Designing a small binder for nitrogen regulatory protein P-II

An isoleucine sits on a loop of our target, the nitrogen regulatory protein P-II from Alphaproteobacteria. Nearby lie strands rich in nonpolar side chains and a helix bearing several charges. What should an 80-residue minibinder offer such a surface?

The target sequence: MQMFAKKRVEILIERALLKRLTDELVSAGVSGFSVVPLAAGRGQAGQWDSDGQIGDAAGMFALWCIVDPGRLDGLLEAVFAIVSRQVGLVSVSDVEVVRPERF

The starting binder: SLRAFLESILESFDLYDPEILDISEREKISENTIVYAVEAYAVDEDGDLYYAEVWIQITERDGEDIKMKLLSMSLFYLGN

Structure prediction before any mutation:
Amino acid sequence: MQMFAKKRVEILIERALLKRLTDELVSAGVSGFSVVPLAAGRGQAGQWDSDGQIGDAAGMFALWCIVDPGRLDGLLEAVFAIVSRQVGLVSVSDVEVVRPERF
Amino acid sequence: SLRAFLESILESFDLYDPEILDISEREKISENTIVYAVEAYAVDEDGDLYYAEVWIQITERDGEDIKMKLLSMSLFYLGN
């Protein structure tokens, strides 16, 4: 079974900014992404959960997508324009995928 | 209803007019709580097509309104 090297980009973001993020991803040519609501967590600004968080936004989300390595820098530039440094997080992992044409 | 909940979720991503393709039971958490995977097409304001796979937890208890909770959503841009 052939594996293909890619980058997995994961973005933790508050709900209020999620639409802006997904719009930017599509504009940057990212055709697929997944989002998961987070039940609770802890960061530099303290603890949070789906019932209580900063502002009146309903919780935090994890969004992830897989991109070709050559597209990473452009994507990160677009993402950092949106992500809150106080509440958000952007991480990048090296991954291998089995069906590369889906990305 | 499930469709109304799905529409609400998709509208938060500026996606509209969902066409449901499949609803599959994926996990029975308890007698009253079941996880479904919903597959649908939807369109954005420009008419571009998306495929969505949405995992929804539905809780139904006697004497209470049905509770629906988004577990995850995957979106794939297909174009027009």

Every structure and binding effect we discuss is computed, and none is measured. Each candidate is made from the best design so far, beginning with the starting binder, which cannot be placed on the target with confidence.

1. We begin with F13S+M73Q+L75I, in the binder's first helix and fourth strand, where we have no reliable contacts to consult. Do these mutations help or hurt? They are predicted to hurt, and we keep the starting design. The candidate has no trustworthy placement either, so contacts cannot tell us why.

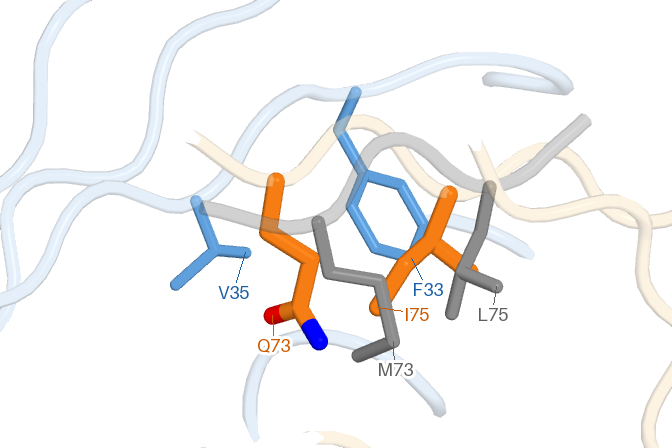
L75I and M73Q are shown with target Phe33 and Val35, with old side chains gray, new ones orange and target residues blue in all close-ups. Each close-up shows one of several predicted models, with close polar atoms joined by dashes; the text counts only contacts that most of the models share.

2. L70W enlarges a leucine on the binder's fourth strand, its contacts likewise unknown. Where does this candidate stand against the starting design? Far ahead in predicted binding, so we carry it forward. The binder now has a confident placement, with its Trp70 against target Val35, Pro37, Ile54 and Phe61. The broad indole ring probably spans this nonpolar patch as leucine cannot.

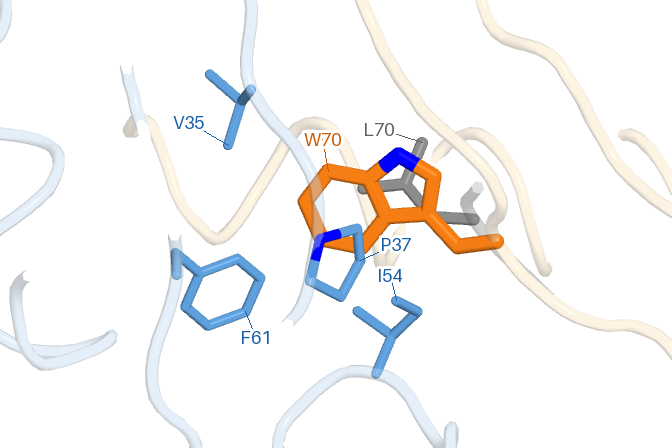
L70W is shown with target Val35, Pro37, Ile54 and Phe61.

3. R61E reverses the charge of a binder loop residue that makes no lasting contact with the target. Is this candidate a worse binder than the best design so far? No, the two are predicted to be comparable, and we keep the arginine. Glutamate finds no regular partner either, which probably explains why the charge matters so little.

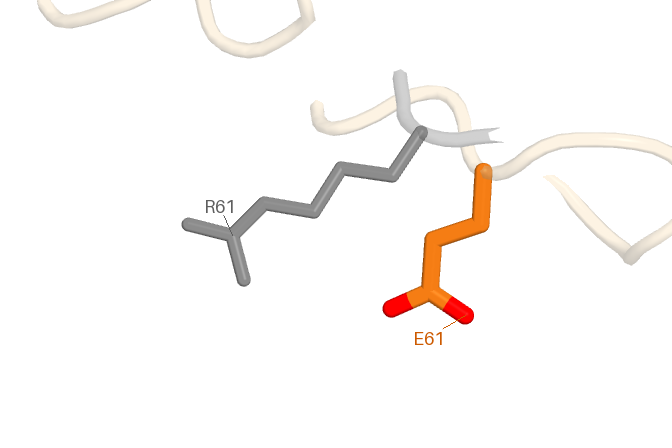
R61E is shown, with no target residue near enough to draw.

4. Consider D14G+W70A+M73W. The binder's Asp14, in a loop, rests against target Lys19, its Trp70 covers the nonpolar patch, and its Met73 shares a backbone hydrogen bond with target Val35. Do the mutations strengthen or weaken the complex? They greatly weaken the modelled complex, which loses its reliable placement, and we drop them. Removing the indole is a likely cause, though we cannot separate the three changes.

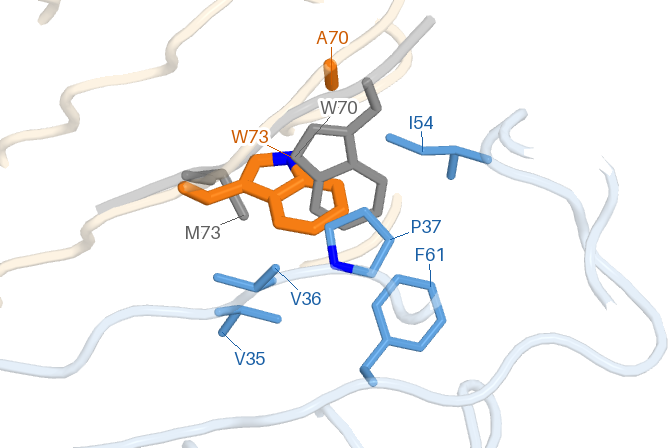
M73W and W70A are shown with target Val35, Val36, Pro37, Ile54 and Phe61.

5. W70A+M73W+L75R repeats two of those mutations and also replaces binder Leu75, which lies against target Phe33 and bonds to its backbone. Would this hurt the binder's grip? Yes, predicted binding falls sharply, and again no dependable placement emerges. Binder Asp14 is intact here, so such a collapse does not require its loss. Stripping nonpolar surface from the fourth strand is a plausible explanation.

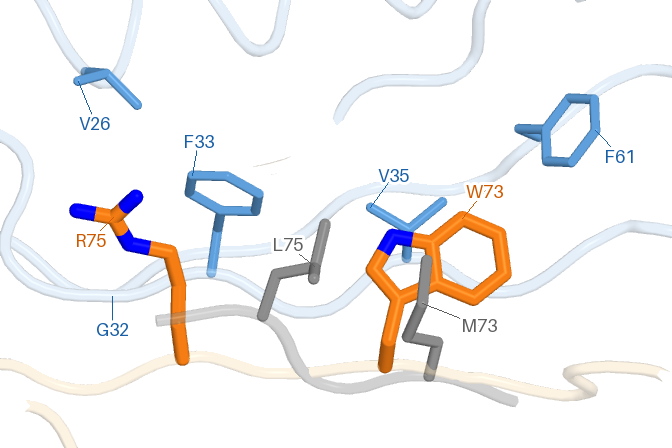
M73W and L75R are shown with target Val26, Gly32, Phe33, Val35 and Phe61.

6. E45Q+M73L changes binder Glu45, a loop residue that grazes target Lys19, and binder Met73, the backbone partner of target Val35. Does this pair help or hurt? It hurts badly in the prediction. The new glutamine has no persistent contact, while the leucine keeps the backbone bond. Lost charge attraction or a poorer fit of the branched leucine might contribute, but the contacts do not explain so large a drop.

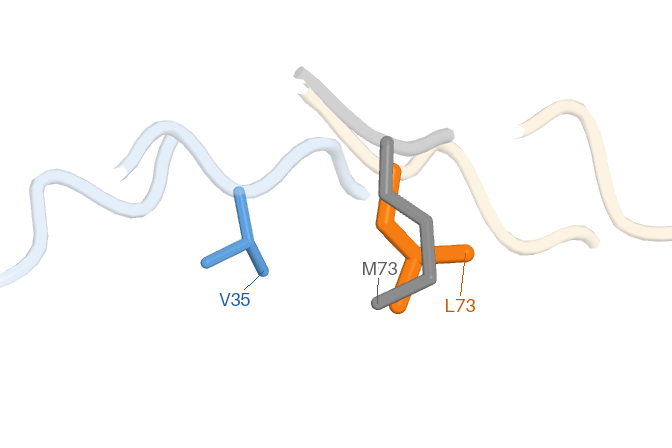
M73L is shown with target Val35.

7. W70F puts a smaller aromatic ring where the binder's tryptophan meets target Val35, Pro37, Ile54 and Phe61. Where does this candidate stand against the best design so far? Behind it in computed binding. Phenylalanine reaches only target Pro37 and Ile54, suggesting that ring size matters. Elsewhere, binder Phe13 trades target Thr22 for Phe61, and binder Ser12 loses its hydrogen bond to target Arg15. Binder Asp44 gains a salt bridge to target Lys19 but nears the like charge of target Asp23.

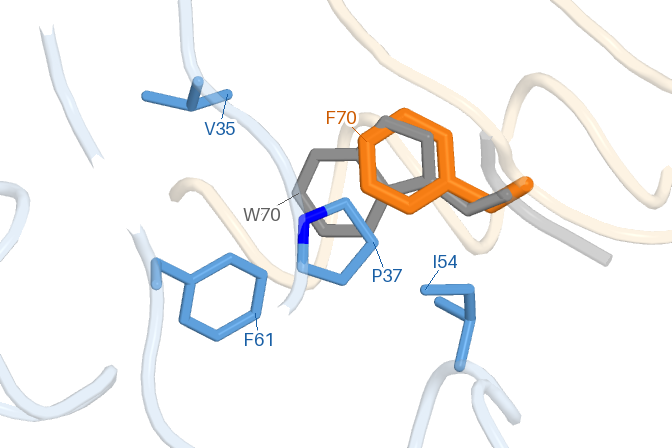
W70F is shown with target Val35, Pro37, Ile54 and Phe61.

8. W70Q+L71D+Y77W changes the tryptophan and two more residues on its strand. Binder Leu71 brushes target Val36 and Pro37, while binder Tyr77 leans on target Val26 and Ser31, bonding backbone to backbone with the latter. Does this candidate bind worse? Yes, it is predicted to be far worse, with no reliable placement. Glutamine and aspartate probably suit this nonpolar surface poorly, although no single mutation can take the blame.

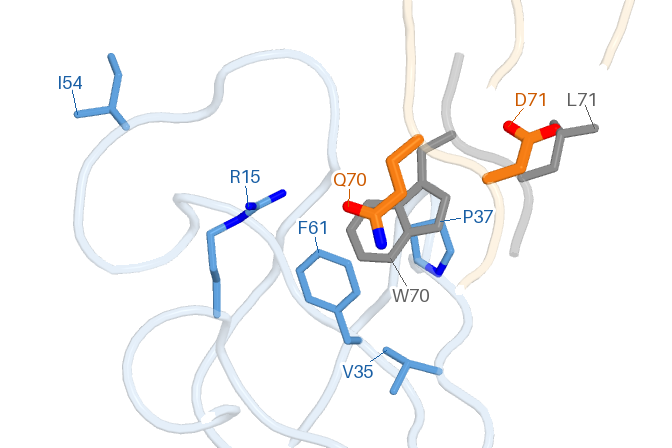
W70Q and L71D are shown with target Arg15, Val35, Pro37, Ile54 and Phe61.

9. W70V replaces the indole over the target's nonpolar patch with valine, which is hydrophobic and at home in strands. Does it strengthen or weaken the complex? It severely weakens the predicted complex, and the placement becomes uncertain. Taken with leucine and phenylalanine at this position, valine suggests that the side chain needs reach and area as well as nonpolar character. We keep tryptophan.

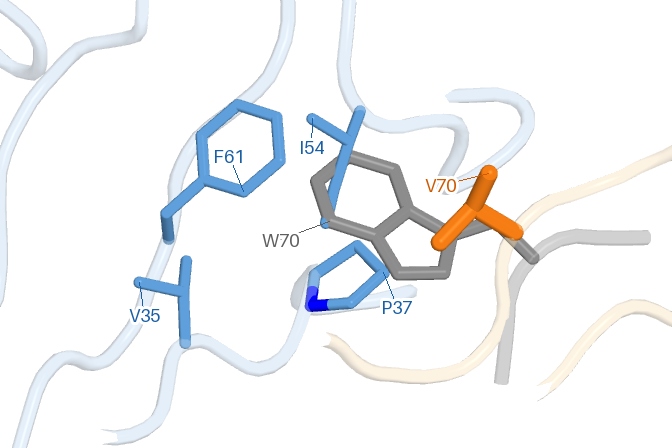
W70V is shown with target Val35, Pro37, Ile54 and Phe61.

10. L71R+L75V+Y77R alters the binder's fourth strand where it meets target Val36 and Pro37, then Phe33, then Val26 and Ser31. Would this loosen the grip? Yes, expected binding is much weaker. Most of those contacts survive, including the backbone bonds, but binder Arg77 misses target Val26. Binder Ser12 also loses its bond to target Arg15, while binder Asp14 gains a salt bridge to target Lys19 and approaches target Asp23. Backbone pairing alone seems insufficient.

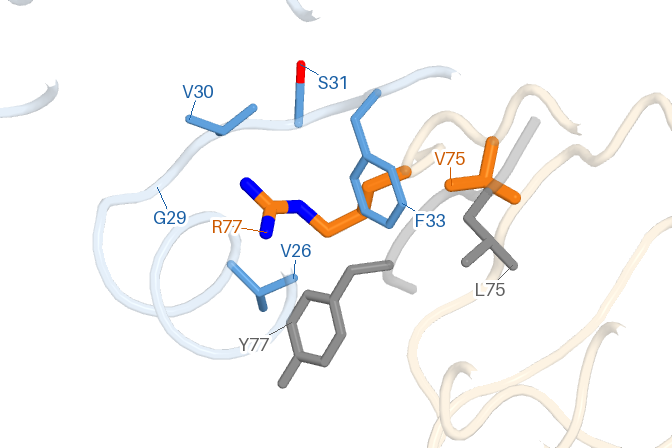
L75V and Y77R are shown with target Val26, Gly29, Val30, Ser31 and Phe33.

11. Now take S8Q+F13I+F76L. In the binder's helix, Ser8 touches target Ile54 and Phe13 touches target Leu18, Thr22 and Val35. On its fourth strand, Phe76 covers target Gly32. Help or hurt? The mutations hurt predicted binding. The glutamine retains target Ile54, but the isoleucine reaches only target Leu18 and the leucine shifts to target Ser31. The bond to target Arg15 disappears, and binder Asp44 nears target Asp23. Reduced aromatic coverage may account for part of the loss.

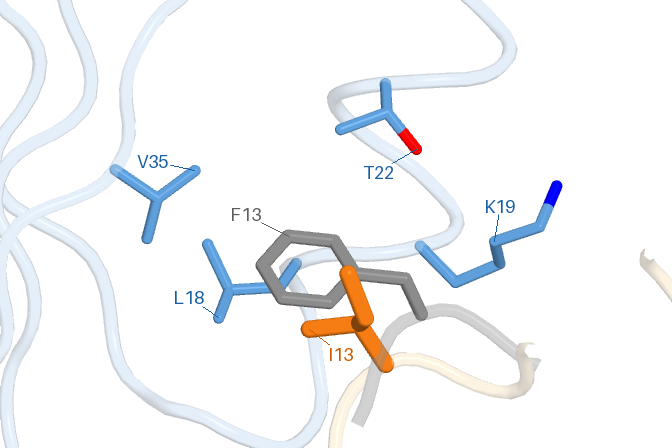
F13I is shown with target Leu18, Lys19, Thr22 and Val35.

12. S12M+S74D replaces two binder serines. Ser12, in the helix, touches and hydrogen-bonds to target Arg15, and Ser74, on the fourth strand, hydrogen-bonds to target Ser34. Is this candidate ahead of the best design so far, behind it or level? Ahead in predicted binding, and both mutations stay. The methionine gives up the hydrogen bond but nestles against target Arg15, Leu18, Ile54 and Phe61, while the aspartate keeps the bond to target Ser34. Wider nonpolar contact is a plausible reason, though neither mutation is tested alone.

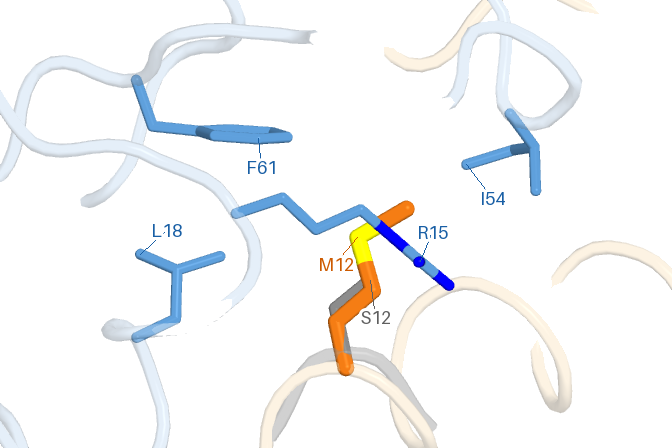
S12M is shown with target Arg15, Leu18, Ile54 and Phe61.

13. F5L+D14G+D44S changes binder Phe5, a helix residue against target Ile54, and two binder aspartates. Asp14 rests on target Lys19, and Asp44, on the binder's second strand, just reaches that lysine. Is this candidate a worse binder? No, it is predicted to be better, and we carry all three forward. The leucine still meets target Ile54, the glycine only skims the lysine, and the serine has no lasting contact. Removing negative charge near target Asp23 might help, but the contacts offer no clear explanation.

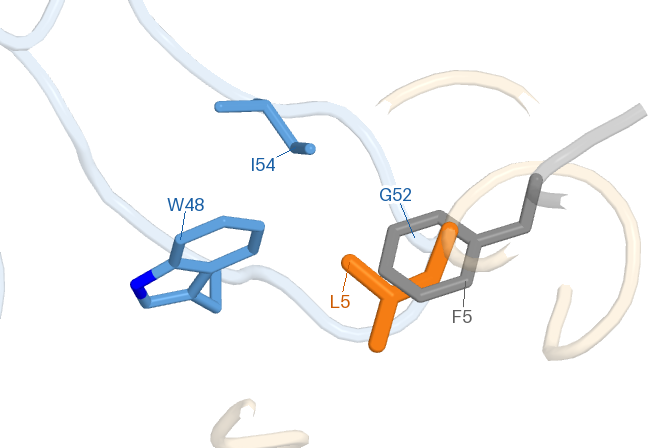
F5L is shown with target Trp48, Gly52 and Ile54.

14. S8D+L75R introduces charges where binder Ser8 touches target Ile54 and binder Leu75 pairs with target Phe33. Does this strengthen or weaken the complex? It greatly weakens the computed complex, leaving no dependable placement. Burying a charge against either nonpolar residue would probably be costly, though we cannot apportion the effect.

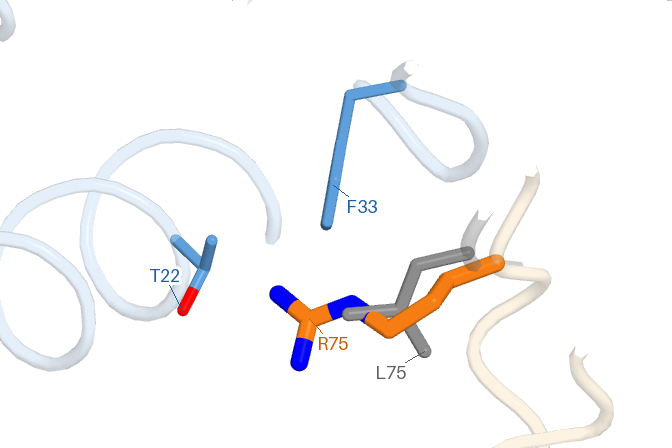
L75R is shown with target Thr22 and Phe33, with the candidate laid onto the earlier design's pose.

15. D65N+L71Y+Y77F changes binder Asp65, a loop residue with no regular target partner, along with the leucine near target Val36 and Pro37 and the tyrosine against target Val26 and Ser31. Would the grip suffer? Yes, and by a large predicted margin. The asparagine remains unengaged, the new tyrosine lightly touches target Val35, Val36 and Pro37, and the phenylalanine preserves the old contacts. Added bulk or the missing hydroxyl could matter, but these contacts leave the result unexplained.

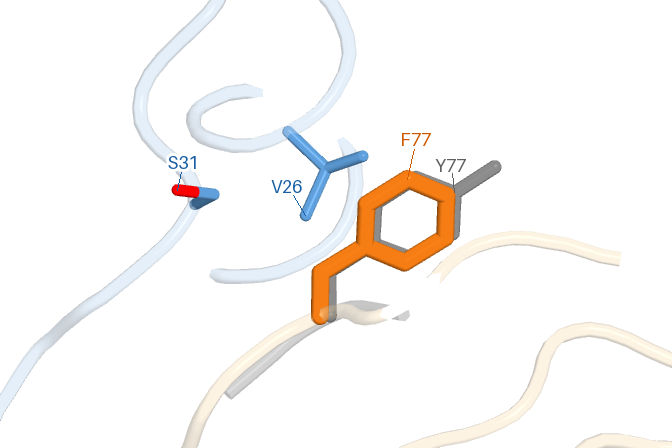
Y77F is shown with target Val26 and Ser31.

16. A4V+M68E+Y77R alters that same binder tyrosine, plus Ala4 in the binder's helix and Met68 on its fourth strand, neither of which consistently meets the target. Does it help or hurt? It hurts modelled binding, and we set it aside. The valine stays unengaged, the arginine keeps the tyrosine's contacts, and the glutamate grazes target Gly52, Gln53 and Ile54. Binder Lys67 gains a salt bridge to target Asp51, and binder Trp70 gains a backbone bond to target Gly52 and contact with Ile54. Binder Met12, however, loses target Phe61. The new loop contacts may not repay that loss and the missing aromatic ring.

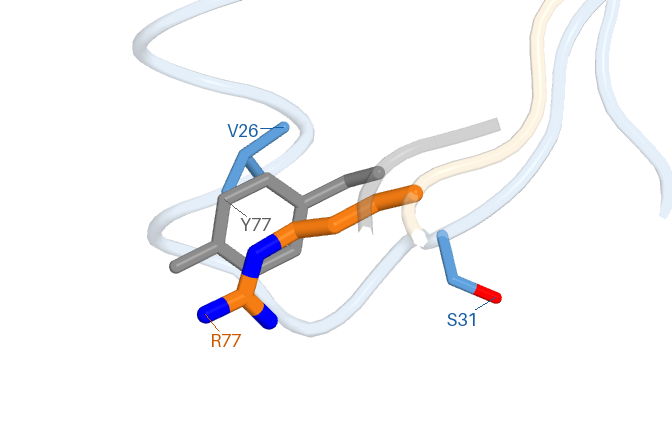
Y77R is shown with target Val26 and Ser31.

The best design overall is candidate 13, which carries F5L+S12M+D14G+D44S+L70W+S74D. It has a confidently modelled interface and is predicted to bind far better than the start.

Its sequence: SLRALLESILEMFGLYDPEILDISEREKISENTIVYAVEAYAVSEDGDLYYAEVWIQITERDGEDIKMKWLSMDLFYLGN

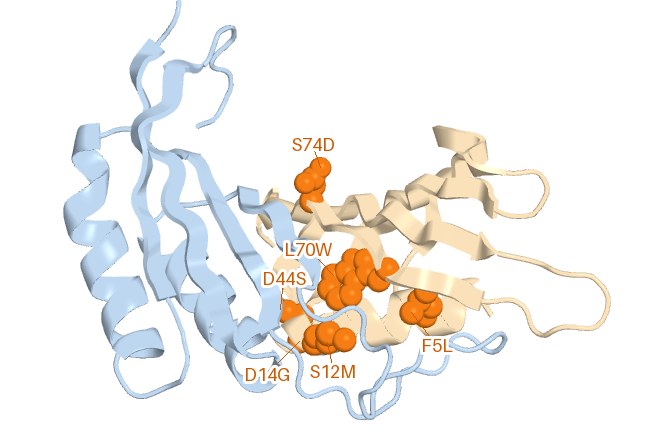
The whole final complex is shown with the target pale blue, the binder pale orange and side chains that differ from the start as orange spheres.

So what does this target want from a binder? Most clearly, the predictions favor tryptophan at binder position 70, covering target Val35, Pro37 and Phe61. They also favor a strand whose Met73, Leu75 and Tyr77 pair through the backbone with target Val35, Phe33 and Ser31. Alongside, a small polar residue at binder position 74 hydrogen-bonds to target Ser34, and the binder's aromatic Phe76 and Tyr50 cover target Gly32 and Val26, respectively.

From the binder's helix, the predictions favor sizeable nonpolar side chains, with Met12 against target Arg15, Leu18 and Phe61, and Phe13 against target Leu18, Thr22 and Val35. The binder's uncharged Leu5 and Ser8 meet the loop isoleucine, target Ile54.

The predictions argue against shrinking binder position 70. Less certainly, because these mutations come in groups, they discourage charges at binder positions 8, 71, 75 and 77, removal of the rings at 13 and 76, and even conservative replacements for its Met73, Leu75 and Tyr77.